User: Which surface of the target, a bacterial antitoxin, does this nanobody cover?

Target: MRINWQNYISIDPEIHHGEPCISGTRIPVSMIVGSVADGMSFDEIIDSYPQLKKESVQAALAYAADVVRHDVFLPLAG

Starting nanobody: QVQLVESGGGLVQPGRSLRLSCAASGYTIRNRFMAWYRQAPGKQRELVASILNPSNKGYADSVKGRFTISRDNGKNTVYLQMNSLKPEDTAVYYCNVIGTEYWGQGTQVTVSS

In silico complex, binder last:
Amino acid sequence: MRINWQNYISIDPEIHHGEPCISGTRIPVSMIVGSVADGMSFDEIIDSYPQLKKESVQAALAYAADVVRHDVFLPLAG
Amino acid sequence: QVQLVESGGGLVQPGRSLRLSCAASGYTIRNRFMAWYRQAPGKQRELVASILNPSNKGYADSVKGRFTISRDNGKNTVYLQMNSLKPEDTAVYYCNVIGTEYWGQGTQVTVSS
């Protein structure tokens, strides 16, 4: 069962111009997802960003997956 | 076809209130961050408020305490209650599904004496 990301992600217009972040932090979802894409393990990410828990990393990935599933892909067609 | 339609804008005097609505069709907004942005002439579009649920909302400092974002998932609609309006709030207000390119056409709010 996928973690419920809604409890971990927030948007504050004053933090990173409204980028989705882990709640209570200034750590953007995009940074976490990018770290995974760069080959970092969850443990390495948490070591680098001590405010994060394993659940935070899972939530960032779950949110990103949800966004991708529900977005209409327009970039190639226009 | 995804469509967002903003309404409720108008010309009002400073200190008055307006309530904006954004009705979505072709897209279910439940469980998605929804946003209101605004764009004044000659300025960049700025995020005004965001909502996931009643316990997960965010506001720009310039509107905190005056504006309230809310949603009705059953009506697939997002609202912006704008109280104590100032001339600086004059802008076109846009609704957006955050993380997507789904935008409304906007509704004009003008606050003037």

Model: It covers the target's loop from Ile9 to Glu14 and the helical residues Trp5, Gln6 and Tyr63, using its three CDR loops and some framework. Numbering runs sequentially along each chain, without an antibody scheme. All structures and binding effects here are computed predictions, not measurements.

User: What does Ser50Leu + Tyr59Phe do to the nanobody?

Model: It is predicted to diminish binding sharply, leaving no reliable pose. In CDR2, Ser50 rests against target Ile11 and hydrogen-bonds to its backbone, while Tyr59 only grazes the target. Leucine may be too bulky and nonpolar beside that backbone.

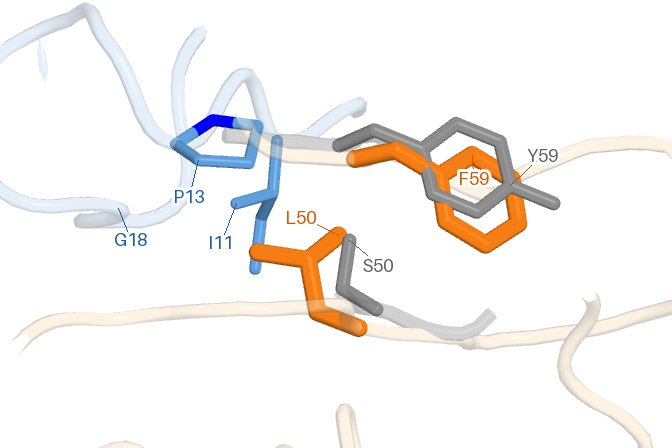
Ser50Leu + Tyr59Phe near target Ile11, Pro13 and Gly18, with old side chains gray, new ones orange and target residues blue. Each close-up shows one of several predicted models, with close polar atoms joined by dashes; the description keeps to bonds found in a majority of the models.

User: And Tyr27Leu + Ile98Tyr?

Model: This mutant ranks about level, so the start remains the working design. In CDR3, Tyr98 keeps isoleucine's contact with target Ile11 and reaches Pro20 and the Gly18 backbone. In CDR1, Leu27 loses a faint touch on target His70, which nanobody Arg32 now meets. The extra contacts bring no net gain.

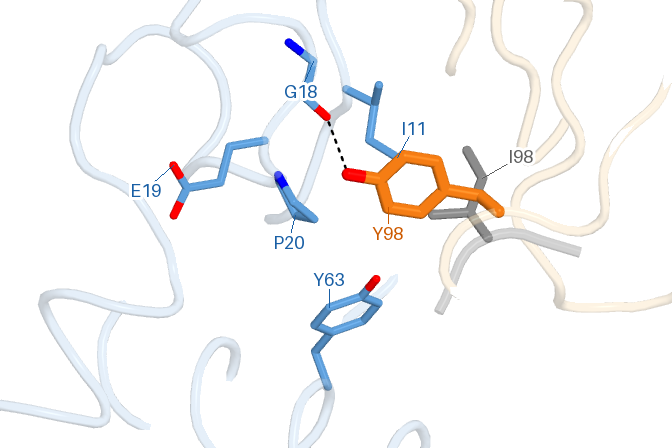
Ile98Tyr with target Ile11, Gly18, Pro20 and Tyr63.

User: How does Asn31Ala + Ser50Asn fare?

Model: The pair is predicted to be harmless, but isn't adopted. Ala31 gives up CDR1's hydrogen bond to target Gln6, suggesting that bond is dispensable. Asn50, polar like serine, preserves both the packing and the backbone bond at target Ile11.

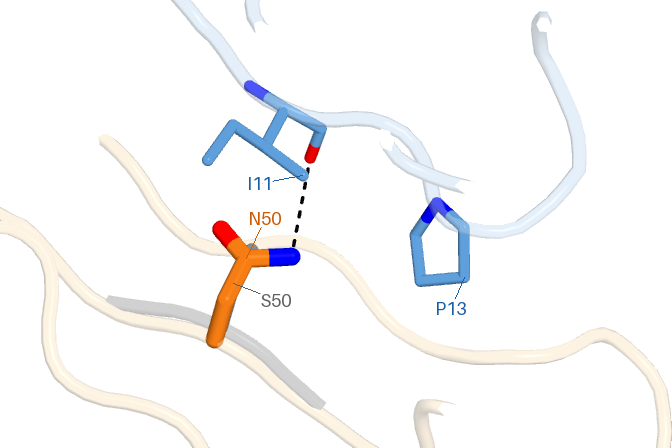
Ser50Asn beside target Ile11 and Pro13.

User: What about Asn56Trp + Lys57Trp?

Model: The modelled interaction gets much weaker, and the pose becomes uncertain. In CDR2, Asn56 hydrogen-bonds to the backbone of target Ile9, while Lys57 has no lasting contact. Two large rings may not fit where a small amide meets the loop.

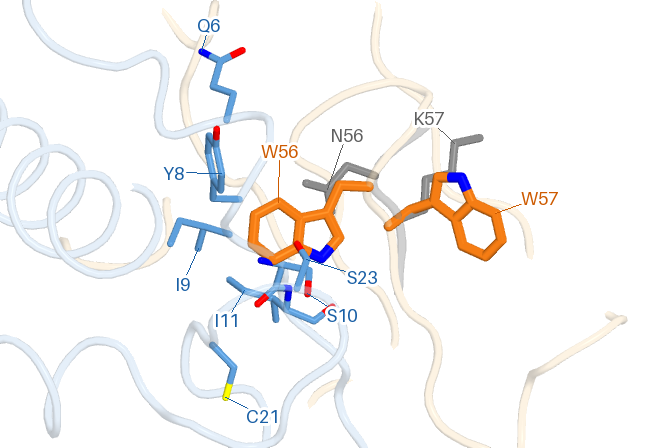
Asn56Trp + Lys57Trp overlaid on the earlier pose, near target Ile9, Ser10 and Ile11.

User: Phe33Leu + Gly99Lys?

Model: It ranks far lower, with no dependable placement. CDR1's Phe33 lies against target Trp5, Ile9, Ser10, Ile11 and Tyr63, a largely hydrophobic patch that leucine may fill poorly. Replacing CDR3's Gly99, near target Val67, with a long charged chain could also contribute.

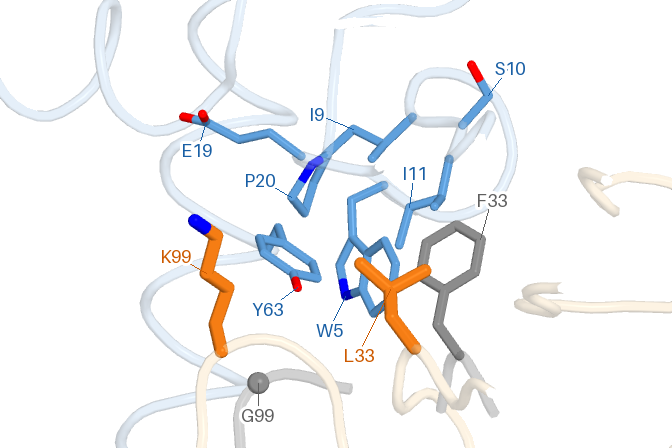
Phe33Leu + Gly99Lys with target Trp5, Ile11, Pro20 and Tyr63.

User: What happens with Asn56Tyr + Thr100Asn?

Model: The nanobody is predicted to bind much more weakly, without settling into a pose. CDR3's Thr100 only brushes target Asp71, so the likelier cause is another ring displacing Asn56's bond to the target backbone.

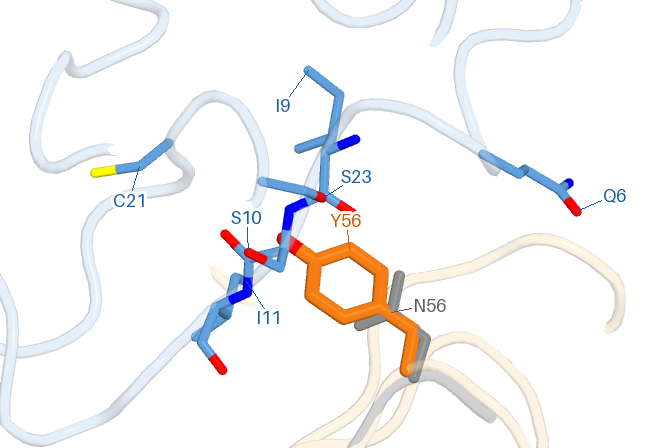
Asn56Tyr superimposed on the earlier pose, beside target Gln6, Ile9 and Ser10.

User: And Ser50Ile + Gly99Asp?

Model: These changes are predicted to be very harmful, and no clear pose emerges. Isoleucine again puts hydrocarbon bulk against the target's Ile11 backbone. Asp99 would bring negative charge near target Val67 and Asp71. Either could be responsible.

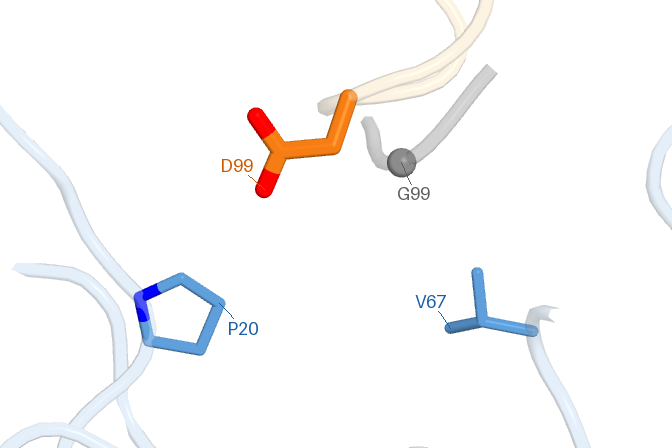
Gly99Asp placed on the earlier pose, near target Pro20 and Val67.

User: How about Gly58Glu + Ile98Val?

Model: This mutant ranks far lower and cannot be placed reliably. CDR2's Gly58 skims target Ile11 and Pro13, where glutamate may lack room or be repelled by target Asp12. Valine also shortens the nanobody side chain resting on target Ile11.

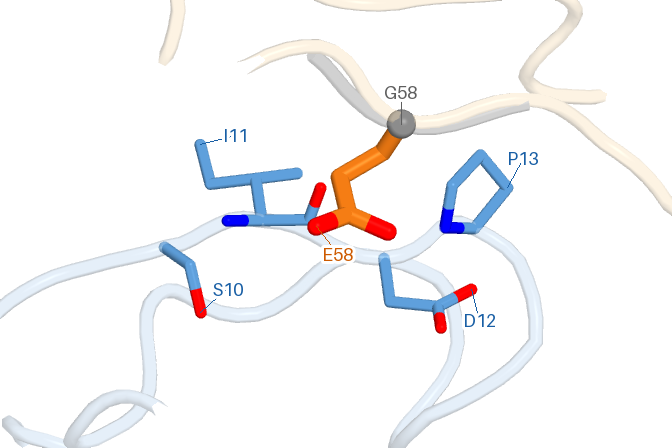
Gly58Glu overlaid on the earlier pose, with target Ser10 through Pro13.

User: Ser50Leu + Tyr59Leu?

Model: Again the modelled interaction gets much weaker, with no trustworthy pose. Leu50 has now fared badly alongside two different replacements for Tyr59, which points toward losing the small polar serine, though neither mutant isolates it.

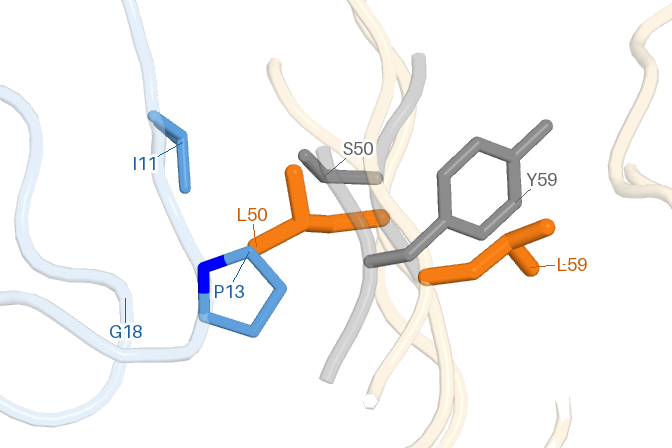
Ser50Leu + Tyr59Leu near target Ile11, Pro13 and Gly18.

User: What does Ser50Thr + Thr100Ser do?

Model: It is predicted to boost binding and becomes the working design. Thr50 retains the packing and backbone bond at target Ile11, while Ser100 still grazes target Asp71. Threonine's extra methyl may fit more snugly, but the unchanged contacts don't explain the gain.

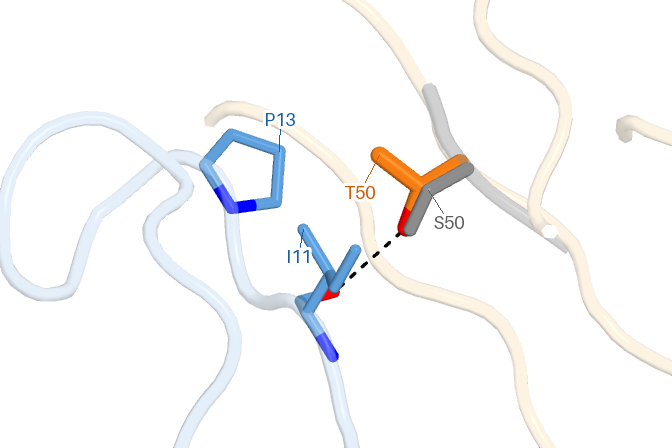
Ser50Thr next to target Ile11 and Pro13.

User: From there, Thr28Met + Phe33Tyr?

Model: The mutant is predicted to bind far more weakly. Neither residue at CDR1 position 28 holds a contact. Tyr33 gains a hydrogen bond to the target's Ile9 backbone but stops packing against Ile9 and Tyr63, and nanobody Asn56 leaves target Ser10. The added hydroxyl seems to disturb a close fit.

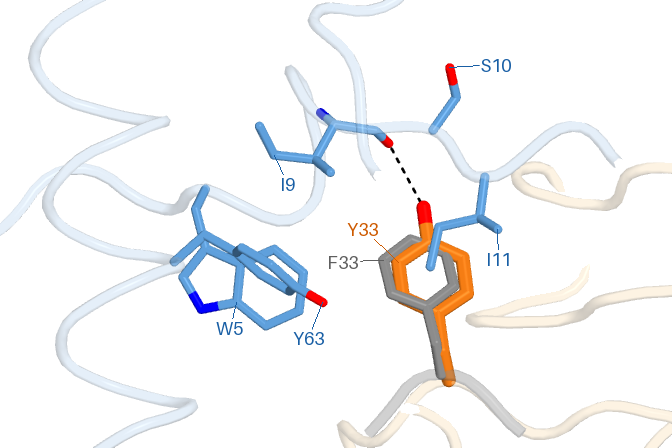
Phe33Tyr among target Trp5, Ile9, Ser10, Ile11 and Tyr63.

User: And Thr28Ile + Gly99Asn?

Model: The pair ranks higher and is carried forward. Ile28 has no stable contact, but Asn99 hydrogen-bonds to target Tyr63 and leans on Val67, which glycine hardly reaches. A neutral amide plausibly suits this spot better than the charged lysine or aspartate.

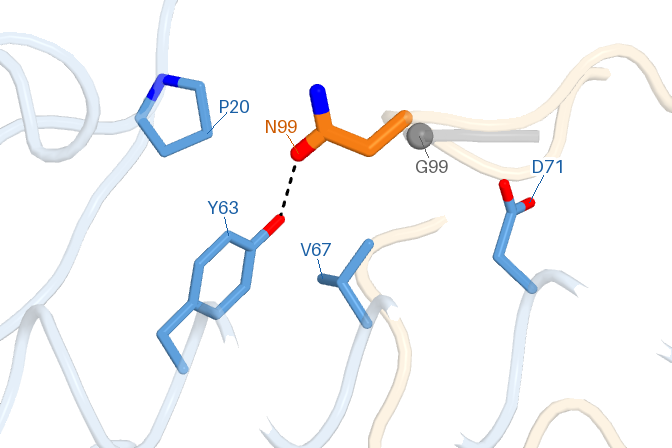
Gly99Asn with target Pro20, Tyr63, Val67 and Asp71.

User: What about Tyr59Phe + Ile98Val?

Model: Together they are predicted to be helpful, and both join the working design. Phe59 still grazes target Asp12 and Pro13, and Val98 still meets Ile11. Nanobody Ile28 now reaches target Val72, although Thr50 loses its backbone bond and Asn99 its Val67 contact. These shifts don't clearly explain the gain, but they suggest Leu50 and Glu58 caused the earlier losses involving these changes.

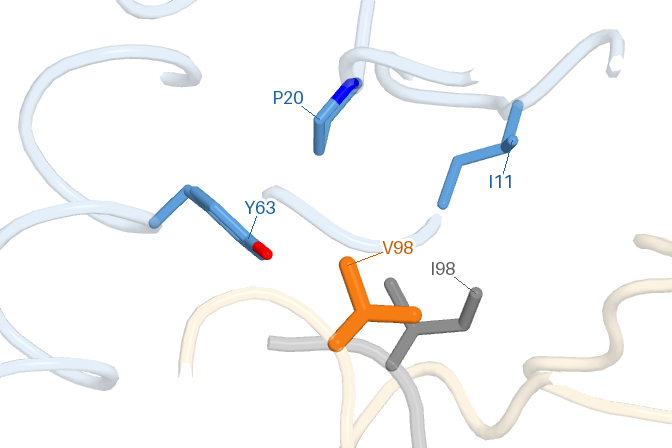
Ile98Val beside target Ile11, Pro20 and Tyr63.

User: Phe33Val + Leu52Tyr?

Model: This is predicted to diminish binding greatly, and no convincing pose remains. Valine probably leaves a gap where Phe33 sits. Tyrosine may also crowd target Trp5 and Gln6, against which CDR2's Leu52 rests.

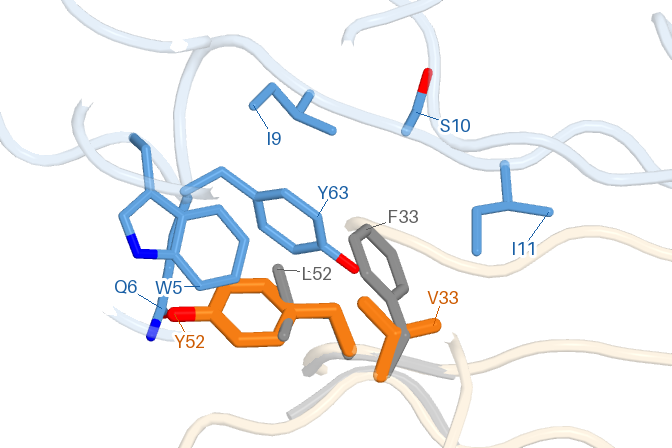
Phe33Val + Leu52Tyr laid over the earlier pose, with target Trp5, Gln6, Ile11 and Tyr63.

User: How does Leu52Thr + Phe59Trp compare?

Model: It ranks far below the working design. Thr52 still meets target Trp5 and Gln6 and adds a hydrogen bond to Gln6, while Trp59 remains peripheral. Nanobody Asn31 loses its bond to target Gln6 and Asn56 its Ser10 contact, though Asn99 regains Val67. Threonine may cover target Trp5 less well than leucine.

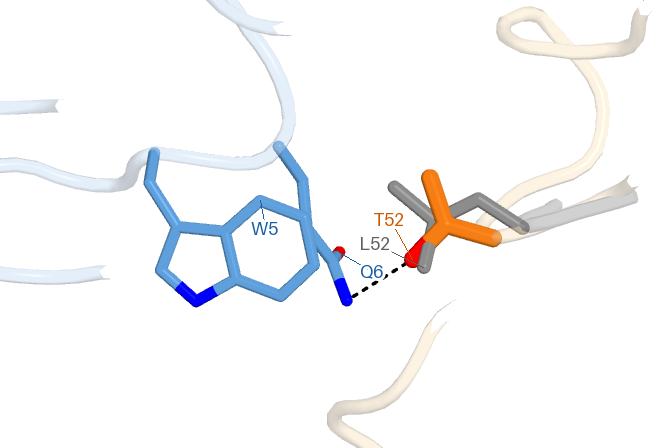
Leu52Thr against target Trp5 and Gln6.

User: And Gly26Arg + Leu52Phe?

Model: The modelled interaction gets weaker, so the working design stands. In CDR1, Arg26 brushes target Pro75 and Leu76 instead of glycine's Phe73. Phe52 keeps leucine's partners and Thr50 recovers its backbone bond, but nanobody Ile28, Asn31 and Asn99 lose contacts with target Val72, Gln6 and Tyr63, respectively. Either larger side chain may nudge the nanobody aside.

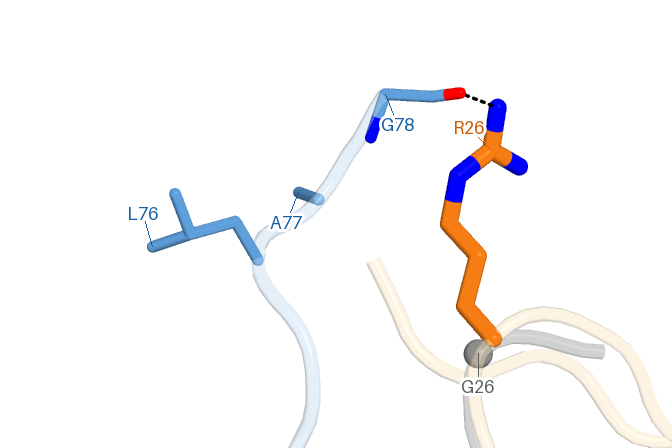
Gly26Arg near target Leu76, Ala77 and Gly78.

User: Which design comes out best overall?

Model: The one carrying Thr28Ile + Ser50Thr + Tyr59Phe + Ile98Val + Gly99Asn + Thr100Ser. It ranks far above the start, with a confidently predicted interface.

Final nanobody: QVQLVESGGGLVQPGRSLRLSCAASGYIIRNRFMAWYRQAPGKQRELVATILNPSNKGFADSVKGRFTISRDNGKNTVYLQMNSLKPEDTAVYYCNVVNSEYWGQGTQVTVSS

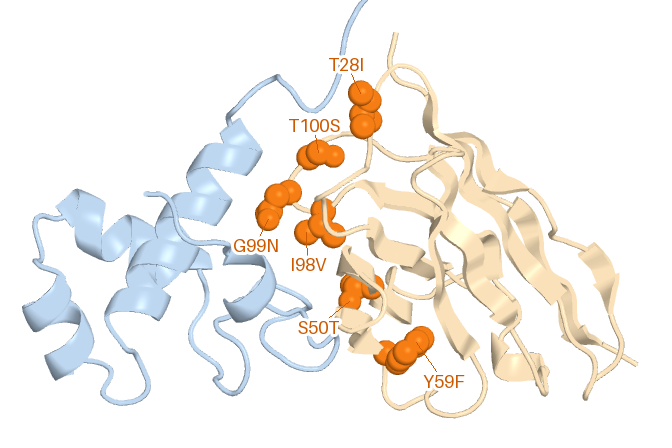
The final complex, with the target pale blue, the nanobody pale orange and side chains differing from the start as orange spheres.

User: So what does this target want from a binder?

Model: The predictions favor a close hydrophobic fit bordered by compact polar groups, though paired changes leave individual credit uncertain. They favor Phe33 in the patch between target Trp5, Ile11 and Tyr63, and Leu52 against target Trp5 and Gln6. Along the target loop, they favor a small polar residue such as threonine at nanobody position 50, Asn56 bonding to the Ile9 backbone, and a hydrophobic residue such as Val98 on Ile11. Neutral Asn99 pairs with target Tyr63, while nanobody Tyr27 and Ile28 cover target Val72, with Ile28 also reaching Leu74. Framework Leu47 and Asp61 meet target Pro13 and Glu14 but are untested.

On the nanobody, the predictions argue against replacing Phe33 or Leu52, and against leucine or isoleucine at 50, rings at 56, glutamate at 58 and charge at 99. Extra hydrogen bonds do not appear to compensate for disturbed packing.